# Reading a Two-Sided Helical Site: Lecture Notes on a Minibinder

The target is the rubrerythrin diiron-binding domain-containing protein from *Armatimonas*, and the site lies on its helices. The chemical problem is one of mixed company. Greasy residues (L55, A58, L59, L113, A116, V119) share the surface with the bases R51, H52 and R54 and the acids D48, E109 and D112. A binder must cover the grease while giving each charge a suitable partner.

All structures here are modelled, and any effect on binding is a computer's forecast, not a laboratory result.

Target sequence: MQQNGGADMMTQSALTSVLREVRTTAAFYEQAARRFGRASAFAELAQDERRHERLVLALLKTYRIAAPKPPPPLPLPKTLPEALQQSVRLEKHTVAECDHYLRFLKAREIVDLFGAIRVSARELHLPRLQKKLGTDSPSHLSPAQVHRLDQKLNKRR

Starting binder: MASSSDEEALKARFRELRKKLKEEVKKYKAGDSSSLEAVFDLIEEMKEVAKSSEGYRSADDYVILIMLLSAKDSPNKKELLESFLDDYFFVP

Computed backbone of the complex, before any changes:
């Protein structure tokens, strides 16, 4: 069975799955920015995720893959620490999604985009979010509890 | 060990390079295809500066710079470059 429309099924699955991921995360960060203030980390994180979305959409167009509908937004937690905890879960899920597809993808621009999204999530967004959890006093989560959440999310391969 | 003055110098260098890149991109979009080599040279330098900076928020710029370099060798080069450059400079 050969692909139709100029892209194989792995490429279609990868691009549409990561698109769904970045859209979910962007919408969550936009909601959090509105609730907790536009000067918060969330506004800047949302801008990063919307850029990732536009780049994935450009690749979908290039590969002639129809973009799916945006997913419904996640509910926004009532407190800043809970929103930060959810943000950590989303970013770790993004790392896991990118790691999954990077094992199989071969097209250079897709590999590079997923690698860059993974670096953004793992090396830039996660440390920033975890630092804010550590400065949230009194915190509902200790640094050790955040570490355990990180390990749990990484097991969701 | 990088100091805060080192980080500020890297940020200033990045902003200078970004301004130069925008000028070369305007020449390219105006039809000066010879500007394209300068565009990629600037992108390479900007990527290295961003990589070196602790205080640089590289999520936004680093991703797009990587994608611009990836487009350089793509069979879809023109479409990708125009889309990515528009995103970096001309989309709010």
């Amino acid at each position: 069975m050969q692909q139709n429309g100029g892209a194989d099924m792995m490429t279609q699955s990868a691009l549409t799955s990561v698109l769904r991921e970045v859209r979910t995360t962007a919408a969550f960060y936009e909601q959090a920015a509105r609730r907790f203030g536009r000067a918060s980390a969330f506004a800047e994180l949302a801008q990063d995720e919307r850029r990732h979305e536009r780049l994935v959409l450009a690749l979908l167009k290039t590969y002639r893959i129809a973009a799916p509908k945006p997913p419904p937004p996640l509910p926004l937690p009532k407190t800043l620490p809970e929103a930060l905890q959810q943000s950590v879960r989303l970013e770790k899920h993004t790392v896991a999604e990118c790691d999954h597809y990077l094992r199989f993808l071969k097209a250079r621009e897709i590999v590079d985009l997923f690698g860059a999204i993974r670096v953004s999530a793992r090396e830039l967004h996660l440390p920033r979010l975890q630092k804010k959890l550590g400065t949230d006093s009194p915190s509902h989560l200790s640094p050790a509890q955040v570490h355990r959440l990180d390990q749990k999310l990484n097991k969701r391969r | 060990m990088a100091s805060s003055s080192d980080e500020e110098a890297l940020k200033a260098r990045f902003r200078e390079l970004r301004k130069k890149l925008k000028e070369e991109v305007k020449k390219y979009k105006a039809g000066d295809s010879s500007s394209l080599e300068a565009v990629f040279d600037l992108i390479e330098e900007m990527k290295e500066v961003a990589k070196s900076s602790e205080g640089y928020r590289s999520a936004d710029d680093y991703v797009i710079l990587i994608m611009l370099l990836s487009a350089k060798d793509s069979p879809n080069k023109k479409e990708l470059l125009e889309s990515f450059l528009d995103d970096y400079f001309f989309v709010p």

The binder, a 92-residue minibinder, meets the site mainly through helix 3 and helix 4. Each design below alters the running best, and replaces it only if predicted to bind better. Try to guess each outcome from the mutations before reading on.

## The charged rim and the loops

The first design carries I43Q, R57N, D60N and S70R. I43 (helix 2) and R57 (loop) have no steady target contact. On helix 3, D60 forms a salt bridge with the target's R51 but sits near its D48, a like charge, while S70 hydrogen-bonds to the target's D112. The binder bearing these four mutations is predicted to engage the target less tightly than the running best does. The model finds no trustworthy placement for it, so the contacts cannot say which mutation matters.

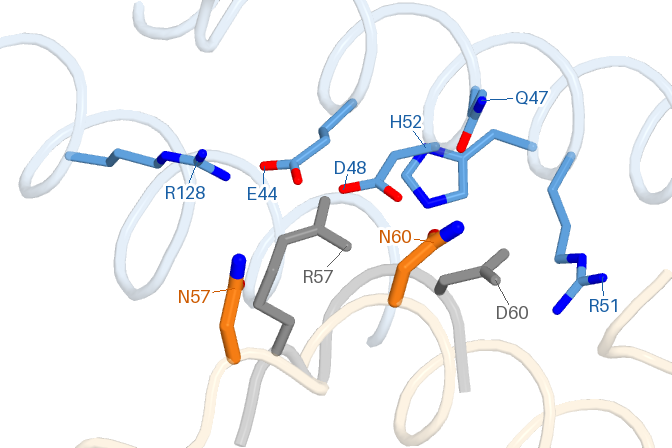
Close-up of D60N and R57N, with the old side chains gray, the new ones orange and the target's residues, including D48, R51 and H52, blue. Here and below, any dashes link polar atoms that lie close in one sampled model; the text follows the consensus of the predictions, so the two can differ.

The next design carries N76R and V91Q, both in loops. N76 packs against the target's T62, and V91 against its R54. Given this pair, the variant is expected to fall short of the running best in binding the target. Again no reliable pose emerges. Losing the greasy V91 may contribute, but the pair is not separated.

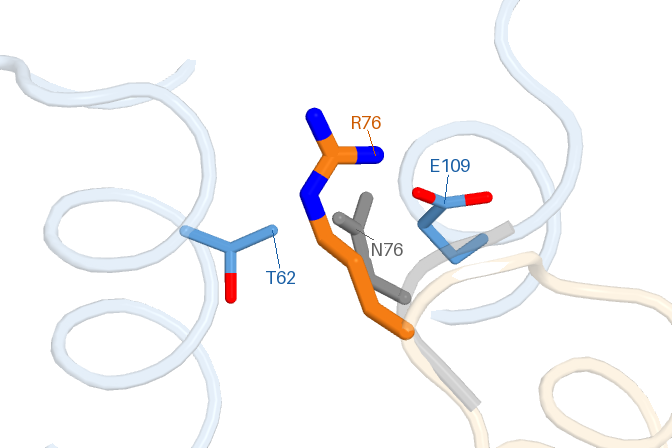
Close-up of N76R near the target's T62 and E109.

Now I43M, D60N, N76R and L80F come together. D60 and N76 touch what they touched before, I43 still touches nothing steadily, and L80 (helix 4) only grazes the target's L59, T62 and E109. Relative to the running best, this set makes the predicted interaction with the target stronger, and it becomes the new running best. N60 now hydrogen-bonds to the target's D48 and R51, R76 hydrogen-bonds to the backbone of T62, and F80 packs on L59 and E109. The pose shifts, and D87 gives up its salt bridges to the target's R51 and R54. A likely gain is that neutral N60 no longer repels D48, though the four mutations share the credit.

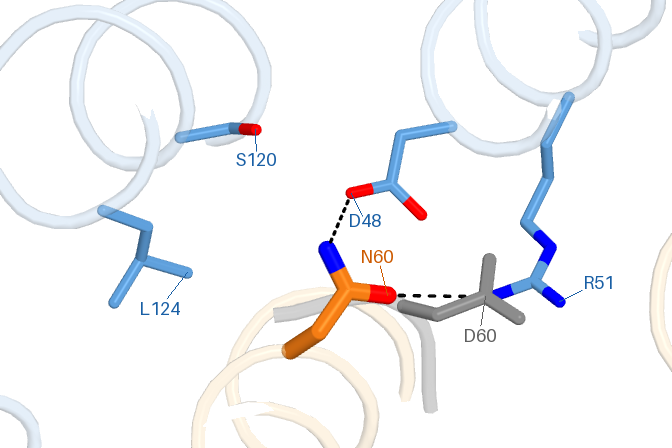
Close-up of D60N with the target's D48, R51, S120 and L124.

## Where helix 3 meets helix 4

The next design carries M67F and D87A. M67 (helix 3) packs on the target's L55, D112, L113 and A116; D87 (helix 4) now merely packs on R54. Note on M67F with D87A: predicted binding goes up, by a large margin, and the pair is carried forward. F67 keeps D112 and L113, while A87 packs on R54 and L55 and makes a hydrogen bond to R54 through its own backbone. Small, uncharged alanine plausibly suits the greasy L55 better than aspartate does, but the two mutations are not tested apart.

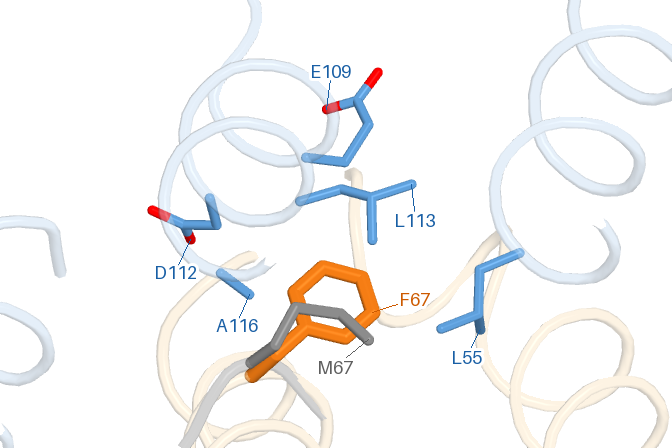
Close-up of M67F with the target's L55, E109, D112, L113 and A116.

Next come R57P, K77G and F80L. In the current pose R57 forms a salt bridge with the target's D48 and a hydrogen bond to its Q47. K77 (helix 4) forms a salt bridge with D112, and F80 packs on L59, T62 and E109. The binder bearing these three mutations is predicted to engage the target more tightly than the running best does, so it takes over. Yet P57 and G77 touch nothing steadily, and L80 keeps only T62 and E109. The contacts do not explain this gain.

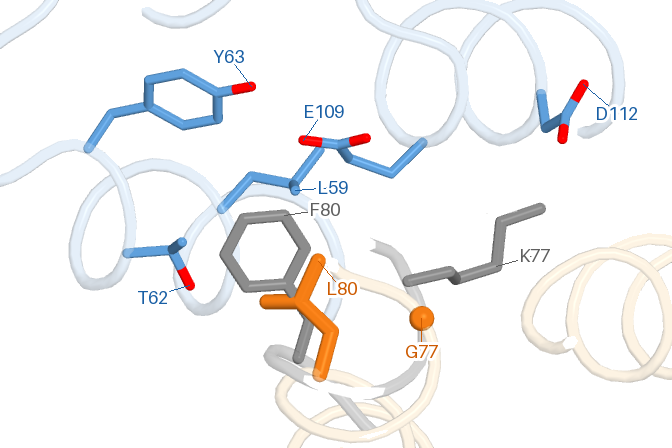
Close-up of F80L and K77G with the target's L59, T62, Y63, E109 and D112.

## The aromatic face of helix 4

This design carries R76Q, F84M and Y88F. R76 packs on the target's E109; F84 on L55, A58 and L59; Y88 on R51 and L55. Given these mutations, the variant is expected to fall far short of the running best in binding the target. Q76 moves to T62, M84 loses A58, and F88 only brushes R51. One plausible cost is the loss of a positive charge near E109.

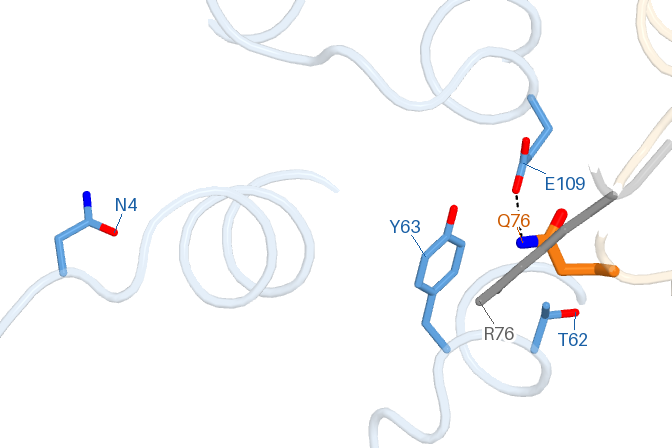
Close-up of R76Q with the target's N4, T62, Y63 and E109.

The next set is A59G, I64R, F84R and V91I. A59 (helix 3) packs on the target's L124, I64 on L55, F84 on its greasy trio, and V91 on R54. Relative to the running best, these mutations make the predicted interaction with the target much weaker, with no dependable pose. Putting charged arginines at 64 and 84, where the target offers mostly grease, is the likeliest problem.

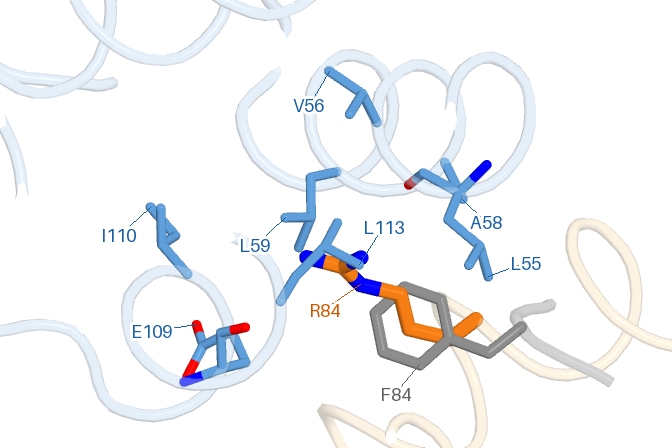
Close-up of F84R with the target's L55, A58, L59 and L113 among the residues drawn.

Then S53A, A59I and F84A. S53 has no steady contact, while A59 and F84 pack as before. Note on this trio: predicted binding goes down, and steeply. I59 reaches L124, L141 and V146, but A84 hardly meets L55 and A58, and in a shifted pose N60 loses its hydrogen bonds to H52 and S120. Alanine is probably too small to replace the phenylalanine.

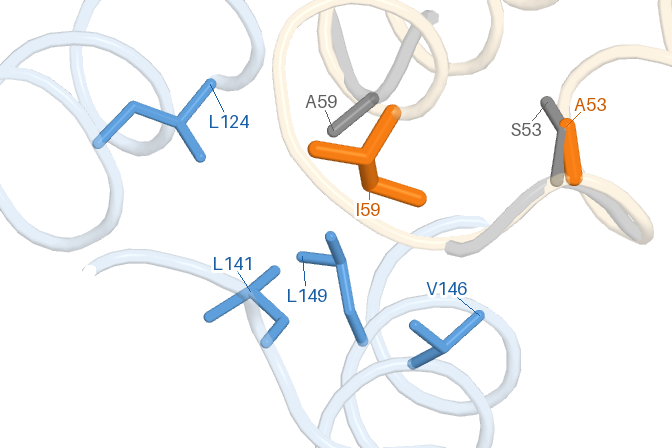
Close-up of A59I and S53A with the target's L124, L141, V146 and L149.

## The helix 3 ridge and its neighbors

V63L, D73S and Y88H come next. V63 (helix 3) packs on the target's A116 and V119, D73 has no steady contact, and Y88 packs on R51 and L55. The binder bearing them is predicted to engage the target less tightly than the running best does. L63 packs on V119, S120 and V146, S73 hydrogen-bonds to R108, and H88 barely meets R51 and R54. The pose shifts and A87 loses R54 and L55, so new contacts elsewhere apparently do not compensate.

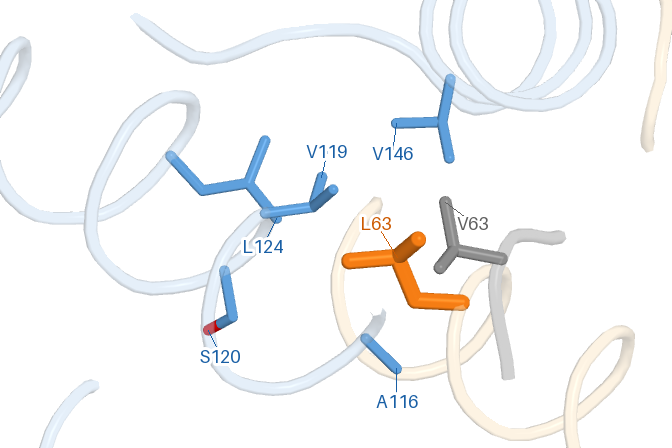
Close-up of V63L with the target's A116, V119, S120, L124 and V146.

Now D61V, V63E and D73E. D61 (helix 3) forms a salt bridge with the target's R51; the other two positions are as just described. Given these mutations, the variant is expected to fall well short of the running best in binding the target. V61 has no steady contact, E63 keeps only V119, and E73 just grazes R108. A charged glutamate beside greasy A116 and V119 is a likely penalty.

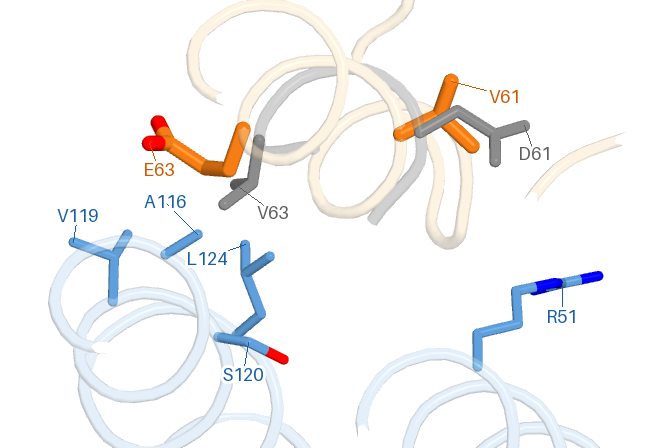
Close-up of V63E and D61V with the target's R51, A116, V119, S120 and L124.

The following design has S70A, A87L and Y88L. S70 hydrogen-bonds to D112, A87 contacts R54 and L55, and Y88 packs on R51 and L55. Relative to the running best, the three make the predicted interaction with the target far weaker, and the model cannot settle on a pose. Alanine at 70 has no polar side chain to offer D112, which may be part of the cost.

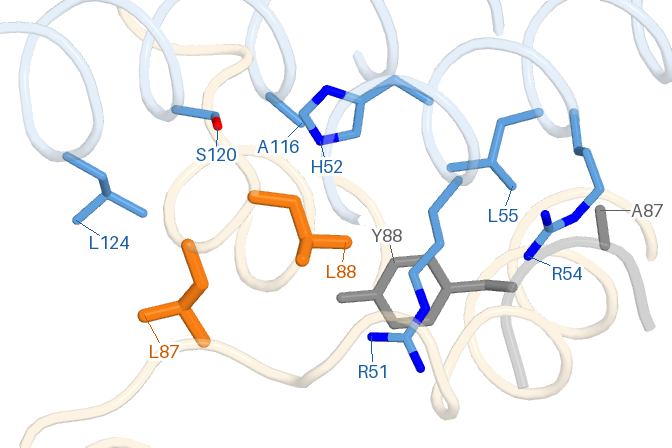
Close-up of Y88L and A87L with the target's R51, R54, L55 and L124 among the residues drawn.

A59V, N60L, D61H and S83V follow. A59 packs on L124, N60 packs on D48 and hydrogen-bonds to H52 and S120, D61 pairs with R51, and S83 (helix 4) scarcely meets A58. Note on this set: predicted binding drops sharply. No credible pose remains. Greasy L60 cannot replace asparagine's side-chain hydrogen bonds, a probable contributor.

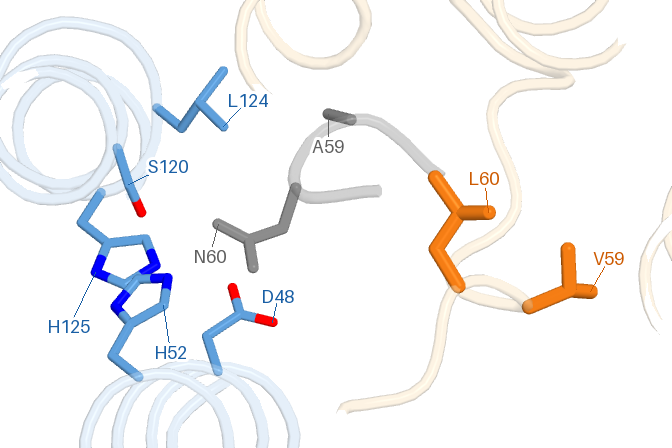
Close-up of N60L and A59V with the target's D48, H52, S120, L124 and H125.

## Around position 67

F67L, D73N and P75A are next. F67 packs on the target's L55, D112 and L113; D73 and P75 (loop) have no steady contact. The binder bearing them is predicted to engage the target far less tightly than the running best does. L67 touches the same three residues, so contacts at 67 do not explain the fall. Elsewhere, V63 loses V119 and I64 trades L55 for R51.

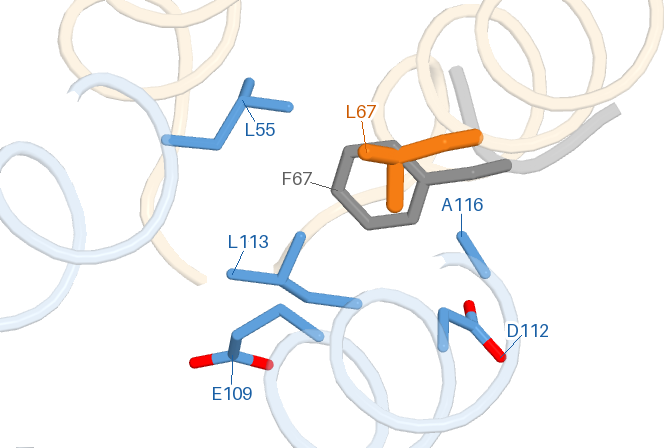
Close-up of F67L with the target's L55, E109, D112, L113 and A116.

F67L returns with A59M, L80M and Y88Q. A59, F67 and Y88 pack as before, and L80 packs on T62 and E109. Given these mutations, the variant is expected to fall far short of the running best in binding the target. L67 again keeps its contacts, M59 adds P143 and V146, and M80 moves to A58 and L59. Q88, however, has no steady contact; losing the aromatic ring there may hurt.

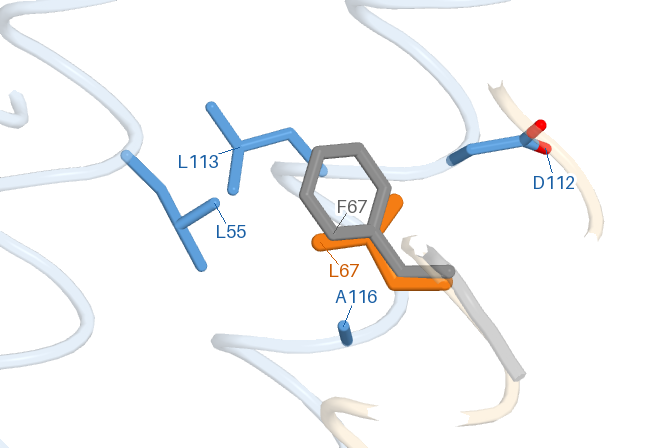
Close-up of F67L with the target's L55, D112, L113 and A116.

Next, A59G, D61N and F67Y alter three contacting positions: A59 at L124, D61 at R51, and F67 at L55, D112 and L113. Relative to the running best, they make the predicted interaction with the target neither clearly stronger nor clearly weaker, so the running best stays. G59 and N61 barely touch their old partners. Y67 keeps D112 and L113 and hydrogen-bonds to the backbone of E109, which may offset those losses.

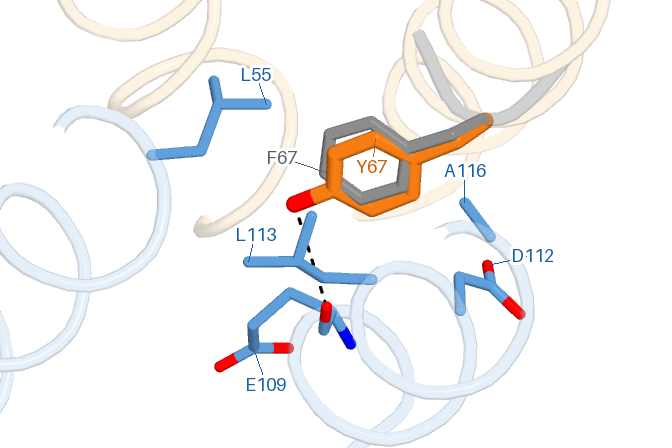
Close-up of F67Y with the target's L55, E109, D112, L113 and A116.

Then F67W, S70H, L80Y and Y88Q, at positions whose contacts are unchanged in the running best. Note on this set: predicted binding goes down by a large margin. W67 and H70 gain contacts, including a hydrogen bond from W67 to E109's backbone, and Y80 moves to L55, A58 and L59. But Q88 barely meets R54, and A87 loses R54 altogether in a shifted pose. The larger side chains may not fit without disturbing their neighbors.

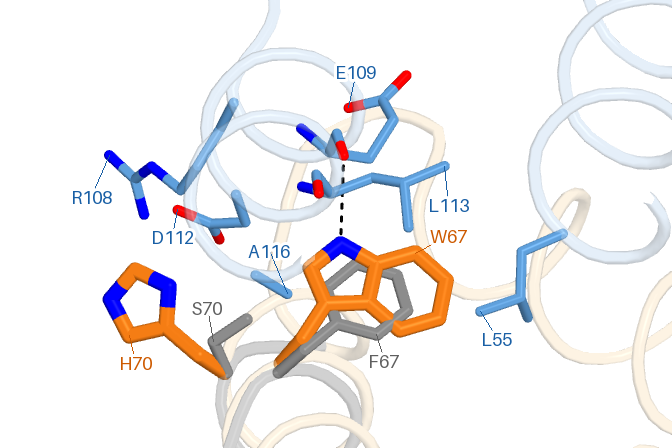
Close-up of F67W and S70H with the target's L55, R108, E109, D112, L113 and A116.

## The whole interface

The overall best is the design that gained R57P, K77G and F80L. It is predicted to bind far better than the start, from which it differs by I43M, R57P, D60N, M67F, N76R, K77G and D87A.

Final binder: MASSSDEEALKARFRELRKKLKEEVKKYKAGDSSSLEAVFDLMEEMKEVAKSSEGYPSANDYVILIFLLSAKDSPRGKELLESFLDAYFFVP

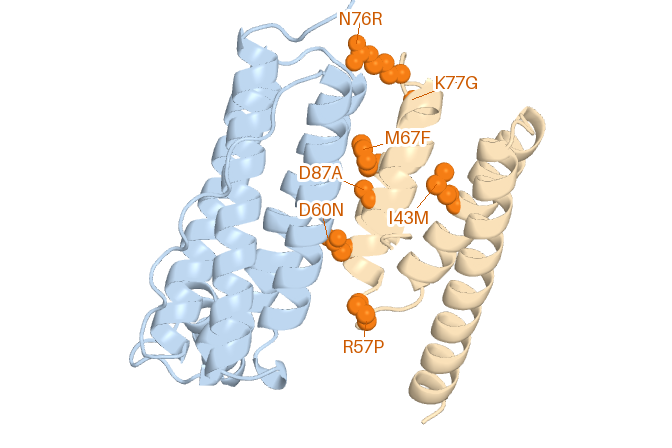
The whole final complex, with the target pale blue, the binder pale orange and the side chains that differ from the start shown as orange spheres.

## What this target wants from a binder

The predictions favor a greasy core with polar edges. On helix 3, they favor a small greasy residue at 63, isoleucine at 64 and an aromatic ring at 67: phenylalanine or tyrosine, while leucine and tryptophan appear only in losing sets. On helix 4, phenylalanine at 84 and tyrosine at 88 cover L55 and its neighbors, and every set that replaces either one loses. Small alanine at 87 suits R54 and L55.

At the edges, asparagine at 60 serves D48, H52 and S120, and serine at 70 serves D112. Arginine at 76 suits the side near E109, though N76R also appears in a losing pair. The salt bridge from D61 to R51 looks helpful but not essential, since D61N sits in a set that holds level.

Avoid charge at 63, 64 and 84, and be wary of bulk at 59, where glycine is tolerated in one set but larger residues appear only in losing ones. Nearly all these lessons come from mutations made together, so treat each as a hypothesis to test singly.